# Mutating a nanobody against sporulation protein YabP

A phenylalanine in a helix near the end of YabP offers a broad aromatic face to a binder. The target is this sporulation protein from Eubacteriales, and the binder is a 115-residue nanobody. All structures and binding outcomes here are computer predictions, not measurements.

Target sequence: MEEKVKKPHSLQLENRNGLKMTGVTDVEAFDEECVTVYTDYGCLSISGSALHIDELNIKNGVLQISGEVSALVYSSKKSKEKGFLKRVFGA

Starting nanobody: EVQLVESGGGLVQAGESLRLSCAASGSLDNLLYIGWYRQPPGKQREGVAAIKASGKINYAESVKGRFAISKANAKNTVYLQMNSLRPEDTAVYYCKVEKTKADYWGQGTQVTVSS

Predicted starting complex, target first:
């Protein structure tokens, strides 16, 4: 019933070196150059270098990333989990 | 650090059912997913079923409709219900926990399905 209500989403980037986020509903893929996450407001691609996920709690929607951030790009088109499915189950 | 202990494997006849359990000890912080893999004789380990931290569940195509993954209320024990077993399901089954910085594997439990 209440699952149709979008969860509030925010992010705070300090010195392009620390990124704190709320409202994260899932993680699609990550490595040191890219972190891809889902929110109720779209899929977010985080690009940079030496990226590390310092904290992830999907129940609370919290994500903290350290490393140098060069781009934050939202997309309305939701991925069909191709990265996760390929990694776990193969092509 | 996470330790995983699988149980419930054994020898069964084709068409029968078996339920695997995976007990996780340690912290499940920074969890990405918990899942089951299997390694058939002479083949590479392959993914079977997974529950993401979001609660989303995915299966390998070869087991859809026959296998069901579930998680206990405490979320430290994961099950794999295997119905309508076939000889090709014979494998060592492994539980896996993937976190943002590390993967953890159990030691495996043998499932053998005779025709």
């Amino acid at each position: 019933m209440e699952e149709k209500v979008k969860k509030p989403h925010s992010l705070q980037l300090e010195n392009r070196n620390g990124l704190k986020m709320t409202g994260v509903t899932d993680v699609e893929a990550f490595d040191e150059e890219c972190v891809t996450v889902y929110t109720d407001y779209g899929c977010l691609s985080i690009s940079g270098s030496a990226l590390h996920i310092d904290e992830l709690n999907i129940k609370n929607g919290v994500l903290q990333i350290s490393g140098e951030v060069s781009a934050l790009v939202y997309s309305s088109k939701k991925s069909k989990e191709k990265g996760f499915l390929k990694r776990v189950f193969g092509a | 650090e996470v330790q995983l202990v699988e149980s419930g494997g054994g020898l069964v006849q084709a068409g029968e059912s078996l339920r695997l359990s995976c007990a996780a000890s340690g912290s499940l912080d920074n969890l990405l997913y918990i899942g089951w893999y299997r390694q058939p004789p002479g083949k590479q380990r392959e993914g079977v079923a997974a529950i993401k931290a979001s609660g989303k569940i995915n299966y390998a195509e070869s087991v859809k409709g026959r296998f069901a993954i579930s998680k206990a209320n405490a979320k430290n024990t994961v099950y794999l219900q295997m119905n309508s077993l076939r000889p090709e399901d014979t494998a060592v089954y492994y539980c896996k926990v993937e976190k943002t910085k590390a993967d953890y594997w159990g030691q495996g439990t043998q499932v053998t399905v005779s025709s």

Numbering runs sequentially along each chain, not by an antibody scheme. Every mutation is in the nanobody, and each variant is built from and compared with the reference, the best design so far.

## p.Asn58Tyr

Problem: What does p.Asn58Tyr do in CDR2?

Solution: Predicted affinity rises, and this variant becomes the reference. Asparagine lies against target Leu85 and Phe89; tyrosine also reaches Glu81 and Phe84, while binder Lys52 gains a salt bridge to target Glu81. A less polar side chain may suit this hydrophobic helix.

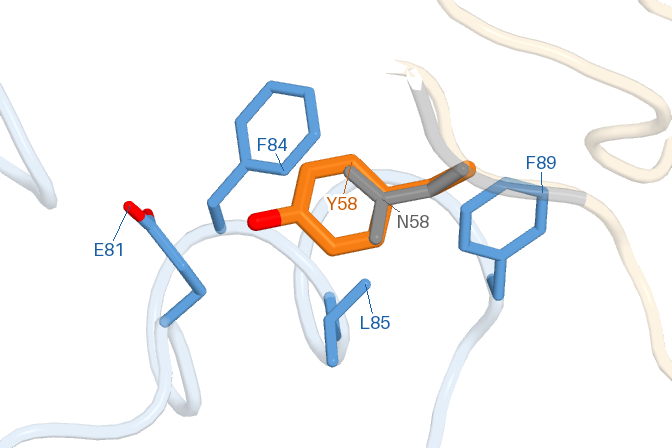
The p.Asn58Tyr site with target Glu81, Phe84, Leu85 and Phe89, showing the old side chain gray, the new orange and the target blue. Throughout, dashed lines are the polar contacts of just the one model drawn; a bond that most other predictions lack is treated as absent in the text.

## p.Asn30Arg and p.Tyr33Asn

Problem: How do p.Asn30Arg and p.Tyr33Asn fare together in CDR1?

Solution: Computed binding drops sharply, and the reference stays. Asn30 hydrogen-bonds to the backbone of target Leu56, and Tyr33 covers target Phe84 and Val88. The variant cannot be placed reliably, and either loss could be responsible.

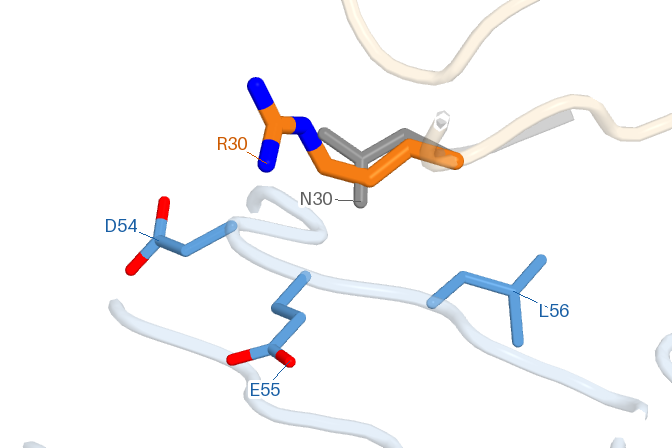
p.Asn30Arg overlaid on the earlier pose, with target Asp54, Glu55 and Leu56.

## p.Lys52Arg

Problem: What follows from p.Lys52Arg in CDR2?

Solution: The modelled interaction gets weaker, so lysine stays. It forms salt bridges with target Asp26 and Glu81, hydrogen-bonds to the Val27 backbone and rests against Phe84. Arginine keeps the charge, but its pose is too uncertain to explain the decline.

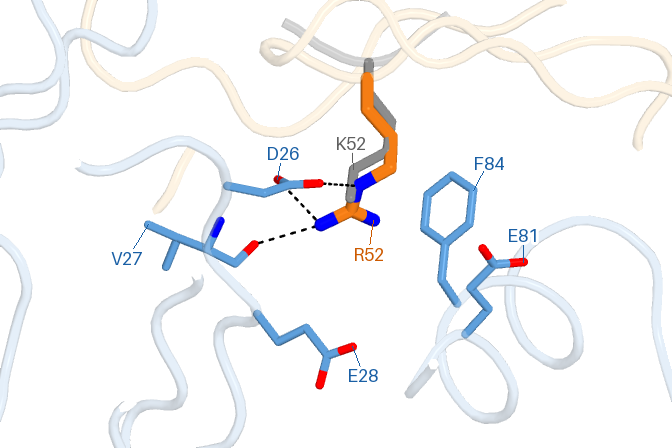
p.Lys52Arg with target Asp26, Val27, Glu28, Glu81 and Phe84.

## p.Leu31Pro

Problem: What is the effect of p.Leu31Pro in CDR1?

Solution: The variant is predicted to bind far worse and is dropped. Leucine only grazes target Leu56, and no dependable pose emerges with proline. Its rigid backbone may distort the loop carrying binder Asn30 and Leu32.

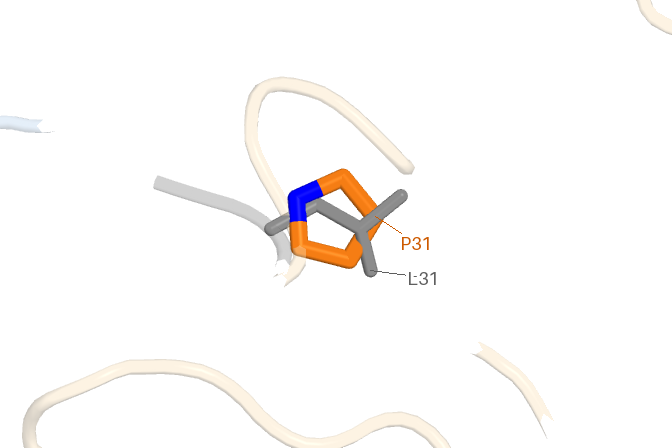
p.Leu31Pro overlaid on the earlier pose, with no target residue near enough to draw.

## p.Tyr33Trp

Problem: Does p.Tyr33Trp in CDR1 make a difference?

Solution: Predicted affinity is about the same, and tyrosine stays. Both rings lie against target Phe84 and Val88, so either aromatic seems adequate. A new contact between binder Tyr37 and target Val88 brings no clear benefit.

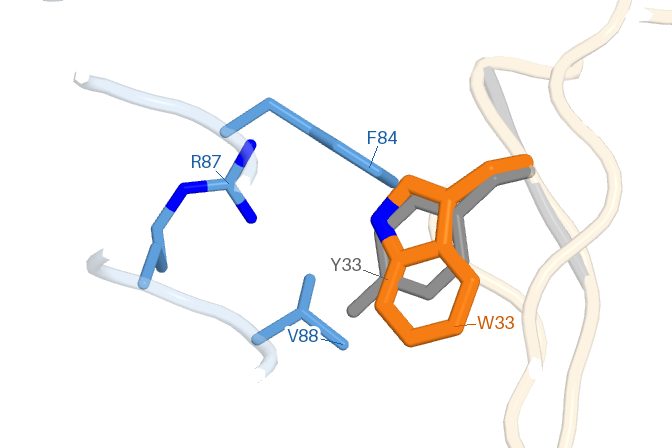
p.Tyr33Trp with target Phe84, Arg87 and Val88.

## p.Leu32Met and p.Lys52His

Problem: What happens when p.Leu32Met in CDR1 joins p.Lys52His in CDR2?

Solution: The modelled interface deteriorates badly, and neither is kept. Leu32 nestles against target Val27, Phe30 and Leu56, while Lys52 pairs with target Asp26 and Glu81. Short, mostly neutral histidine could forfeit those salt bridges, but the pose is unreliable and methionine may contribute.

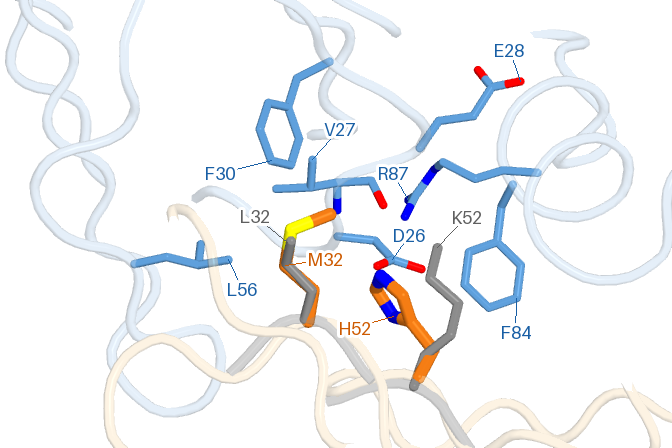
p.Lys52His and p.Leu32Met overlaid on the earlier pose, with target Asp26, Val27, Glu28, Phe30, Leu56, Phe84 and Arg87.

## p.Ser54Pro

Problem: How does CDR2 respond to p.Ser54Pro?

Solution: Computed binding goes down steeply, so serine stays. It touches and hydrogen-bonds to target Asp26. Proline has neither a hydroxyl nor a backbone NH to donate, which may explain why no convincing pose appears.

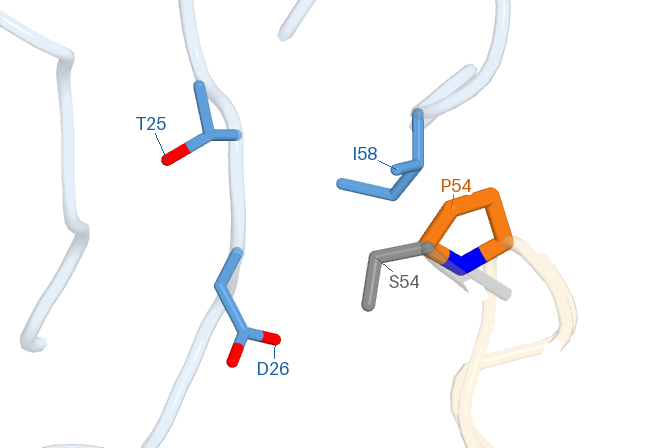
p.Ser54Pro with target Thr25, Asp26 and Ile58.

## p.Tyr58Ala

Problem: What does p.Tyr58Ala do in CDR2?

Solution: The modelled interaction gets stronger, making this the reference. Alanine keeps target Phe84 and Phe89 but gives up Glu81 and Leu85. Binder Ala50, Lys56 and Glu98 now press against target Val88, Asp26 and Arg87 respectively, while binder Leu32 loses target Val27. Like tyrosine, alanine is less polar than asparagine, and its small size may let its neighbours settle closer.

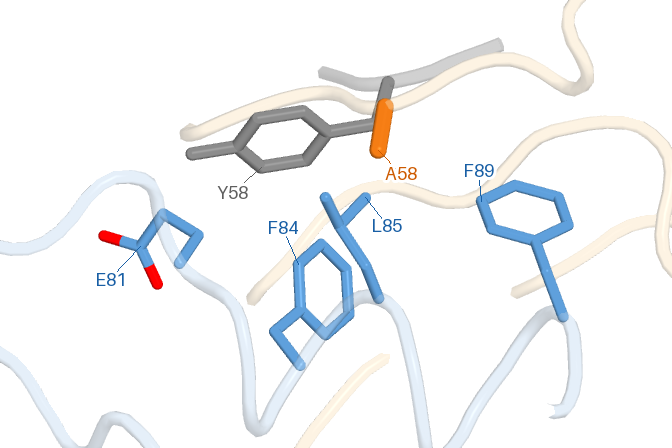
p.Tyr58Ala with target Glu81, Phe84, Leu85 and Phe89.

## p.Lys56Met

Problem: What comes of p.Lys56Met in CDR2?

Solution: Predicted affinity falls, and lysine stays. Its salt bridges to target Asp26 and Glu81 give way to methionine contacts with Lys80, Glu81 and Phe84. Neutral packing apparently cannot replace charge pairing here.

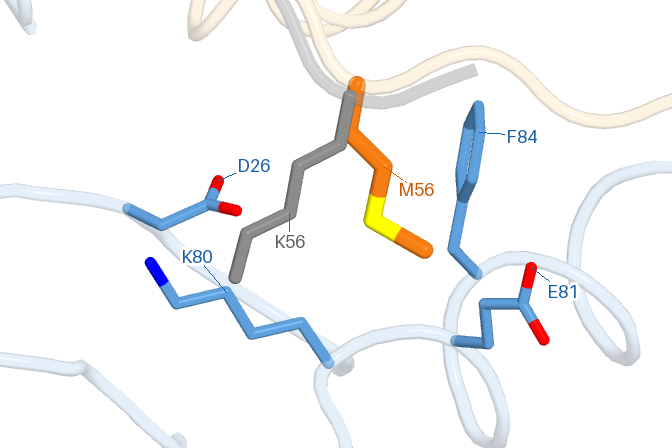
p.Lys56Met with target Asp26, Lys80, Glu81 and Phe84.

## p.Ser54Tyr

Problem: How does p.Ser54Tyr fare in CDR2?

Solution: The variant is predicted to bind much worse and is set aside, with no trustworthy pose. Tyrosine has a hydroxyl, but probably holds it too far out to reproduce serine's hydrogen bond to target Asp26, and its ring may crowd the site.

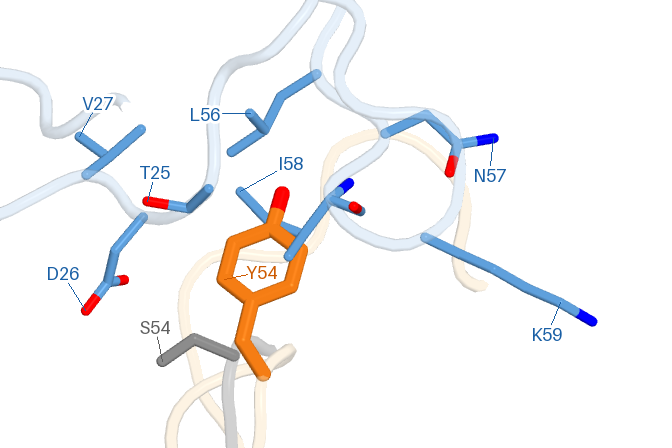
p.Ser54Tyr overlaid on the earlier pose, with target Thr25, Asp26, Val27, Leu56, Asn57, Ile58 and Lys59.

## p.Leu32Gly and p.Thr100Gln

Problem: What results from p.Leu32Gly in CDR1 with p.Thr100Gln in CDR3?

Solution: The modelled interaction gets far weaker, and both are discarded. Leu32 contacts target Phe30 and Leu56; Thr100 contacts target Ile53 and Leu56 and hydrogen-bonds to the Ile53 backbone. Glycine could leave a cavity and glutamine could overreach, but the uncertain pose settles neither possibility.

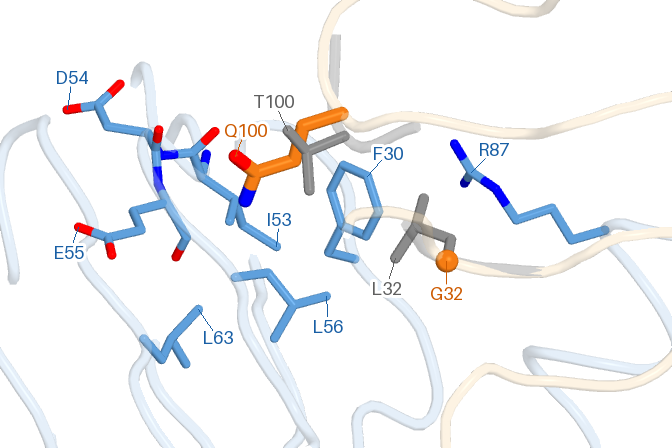
p.Thr100Gln and p.Leu32Gly overlaid on the earlier pose, with target Phe30, Ile53, Asp54, Glu55, Leu56, Leu63 and Arg87.

## p.Ala53Met and p.Thr100Phe

Problem: What about p.Ala53Met in CDR2 with p.Thr100Phe in CDR3?

Solution: Predicted affinity plunges, leaving the reference unchanged. Ala53 sits against target Ile58, and phenylalanine removes the Thr100 hydroxyl that can bond to target Ile53. Either larger side chain might clash, though no reliable pose confirms it.

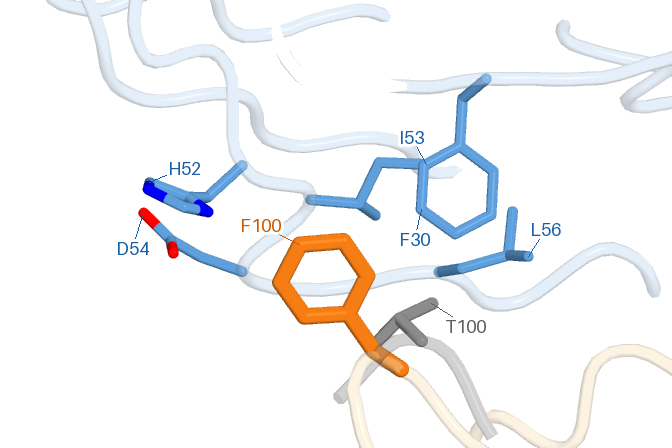
p.Thr100Phe overlaid on the earlier pose, with target Phe30, His52, Ile53, Asp54 and Leu56.

## p.Ala50Ser

Problem: Does p.Ala50Ser in CDR2 matter?

Solution: Computed binding goes down greatly, so alanine stays. Its methyl group meets target Phe84 and Val88. Serine yields no credible pose, perhaps because burying a hydroxyl against these hydrophobic residues is costly.

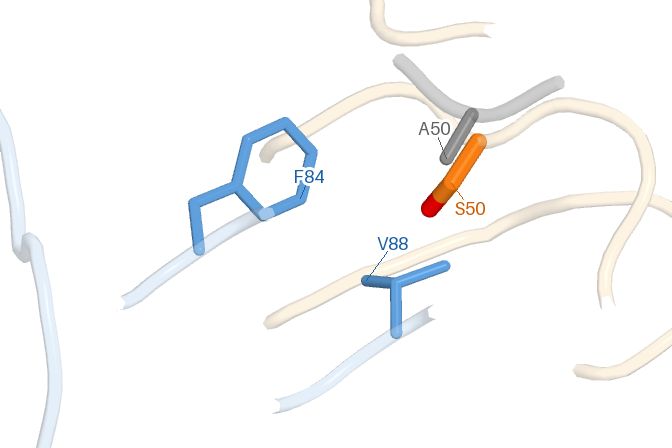
p.Ala50Ser with target Phe84 and Val88.

## p.Lys52Arg and p.Tyr59Leu

Problem: How do p.Lys52Arg and p.Tyr59Leu combine in CDR2?

Solution: The modelled interface deteriorates, and the pair is dropped. Arginine keeps target Asp26 but trades the Glu81 salt bridge for Glu28. Either residue at 59 only brushes target Phe89. Binder Leu32 regains target Val27, while binder Ala50 loses target Phe84 and binder Lys56 its packing against Asp26. Neither mutation can be blamed alone.

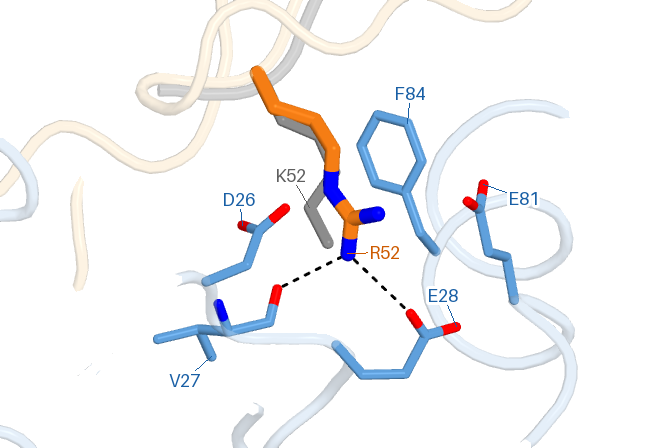
p.Lys52Arg with target Asp26, Val27, Glu28, Glu81 and Phe84.

## p.Leu31Phe and p.Thr100Gly

Problem: What follows from p.Leu31Phe in CDR1 with p.Thr100Gly in CDR3?

Solution: This variant is predicted to bind far worse and is not kept. Leu31 hardly meets target Leu56, whereas glycine removes the threonine side chain lying against target Ile53 and Leu56. That loss is a plausible cause, but the pose is uncertain and phenylalanine may share responsibility.

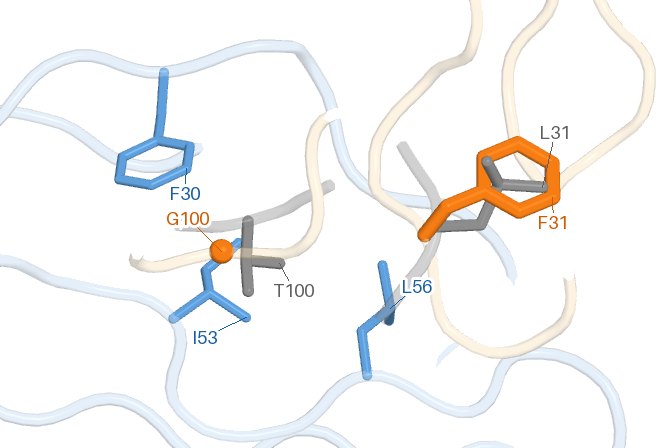
p.Thr100Gly and p.Leu31Phe with target Phe30, Ile53 and Leu56.

## p.Lys52Arg and p.Lys56Arg

Problem: What do p.Lys52Arg and p.Lys56Arg do together in CDR2?

Solution: Predicted affinity falls, and both lysines stay. Each pairs with target Asp26 and Glu81, whereas Arg52 pairs with Asp26 and Glu28, and Arg56 only with Glu81. Binder residues 52 and 30 also lose a hydrogen bond apiece, to the backbones of target Val27 and Leu56. Geometry seems to matter alongside charge.

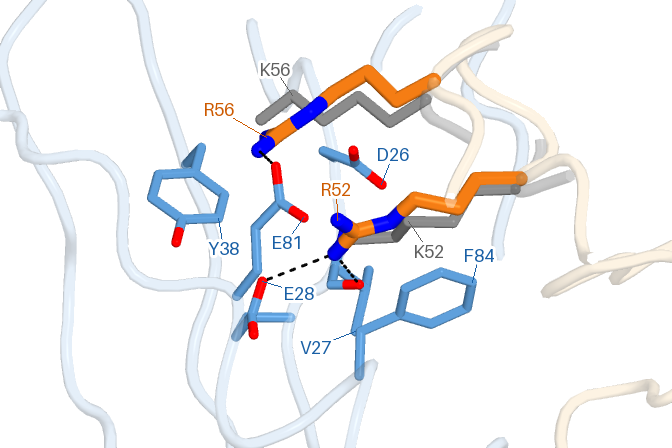
p.Lys52Arg and p.Lys56Arg with target Asp26, Val27, Glu28, Tyr38, Glu81 and Phe84.

## p.Leu32Tyr and p.Tyr59Leu

Problem: What happens when p.Leu32Tyr in CDR1 joins p.Tyr59Leu in CDR2?

Solution: The modelled interface improves greatly, and both enter the reference. Tyr32 keeps leucine's contact with target Phe30, leaves Leu56, reaches Val27 and Arg87, and hydrogen-bonds to the Glu28 backbone. Residue 59 still only skims target Phe89, and binder Ala50 loses target Phe84. Tyrosine's combination of ring and hydroxyl is a likely explanation, although neither mutation is tested alone.

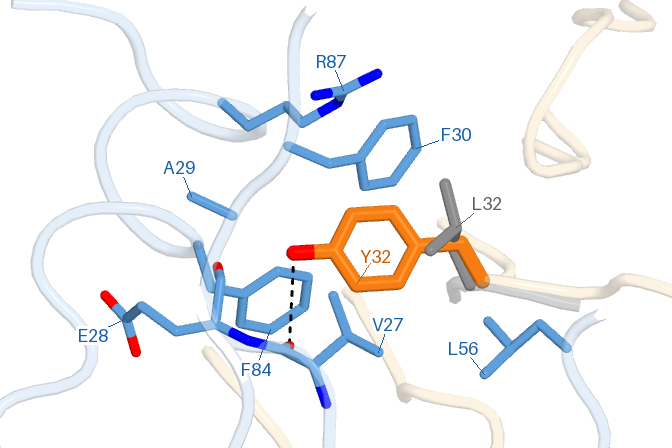
p.Leu32Tyr with target Val27, Glu28, Ala29, Phe30, Leu56, Phe84 and Arg87.

## p.Asn30Gly

Problem: What is the effect of p.Asn30Gly in CDR1?

Solution: Computed binding drops heavily, so asparagine stays. It hydrogen-bonds to the backbone of target Leu56. Glycine removes the side chain and may loosen the loop, which could explain why the variant cannot be placed with confidence.

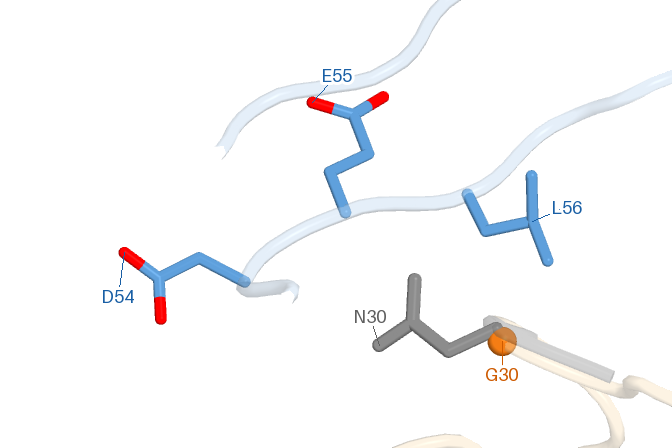
p.Asn30Gly overlaid on the earlier pose, with target Asp54, Glu55 and Leu56.

## p.Lys52Arg with Tyr32 present

Problem: How does p.Lys52Arg in CDR2 fare in this reference?

Solution: The modelled interaction is essentially unchanged, and lysine stays. Arginine keeps target Asp26, Phe84 and the Val27 backbone bond, exchanging Glu81 for Glu28, while binder Ala50 regains target Phe84. Its cost apparently depends on the surrounding design.

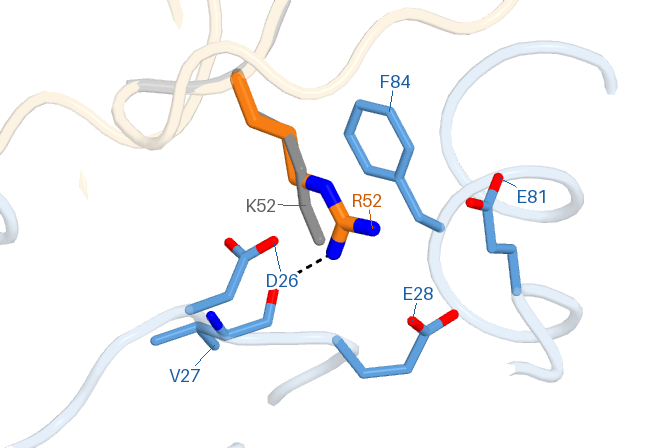
p.Lys52Arg with target Asp26, Val27, Glu28, Glu81 and Phe84.

## What the predictions favor

The best design carries p.Leu32Tyr, p.Asn58Ala and p.Tyr59Leu. It has a confidently modelled interface and is predicted to bind far better than the start.

Final nanobody: EVQLVESGGGLVQAGESLRLSCAASGSLDNLYYIGWYRQPPGKQREGVAAIKASGKIALAESVKGRFAISKANAKNTVYLQMNSLRPEDTAVYYCKVEKTKADYWGQGTQVTVSS

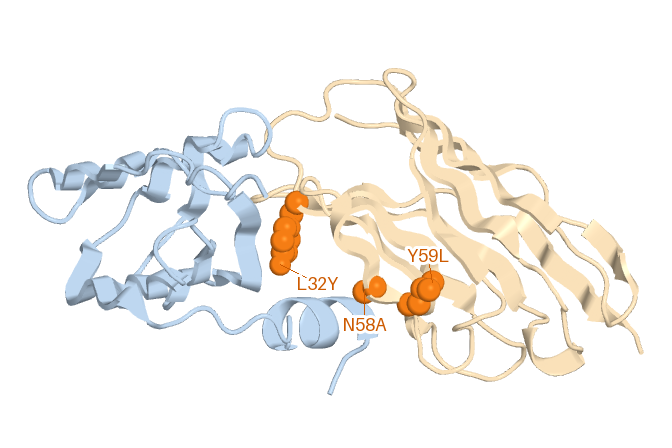
The final complex, with the target pale blue, the binder pale orange and side chains differing from the start as orange spheres.

Against the target helix bearing Phe84, Val88 and Phe89, the predictions favor an aromatic at binder position 33 and small nonpolar alanines at 50 and 58. Around target Asp26 and Glu81, they favor lysines at 52 and 56 and serine at 54; arginine at 52 at best breaks even.

Along the target strands, the favored design uses Tyr32 for packing and a backbone hydrogen bond, with compact, polar Asn30 and Thr100 bonding to the backbones of target Leu56 and Ile53. Binder Glu98 and Lys101, never mutated, add salt bridges to target Arg87 and Asp54.

The predictions argue against proline at binder positions 31 or 54, tyrosine at 54, glycine at 30, serine at 50 and losing the charge at 56. Replacing Thr100 also looks risky, though it is only tested alongside other mutations.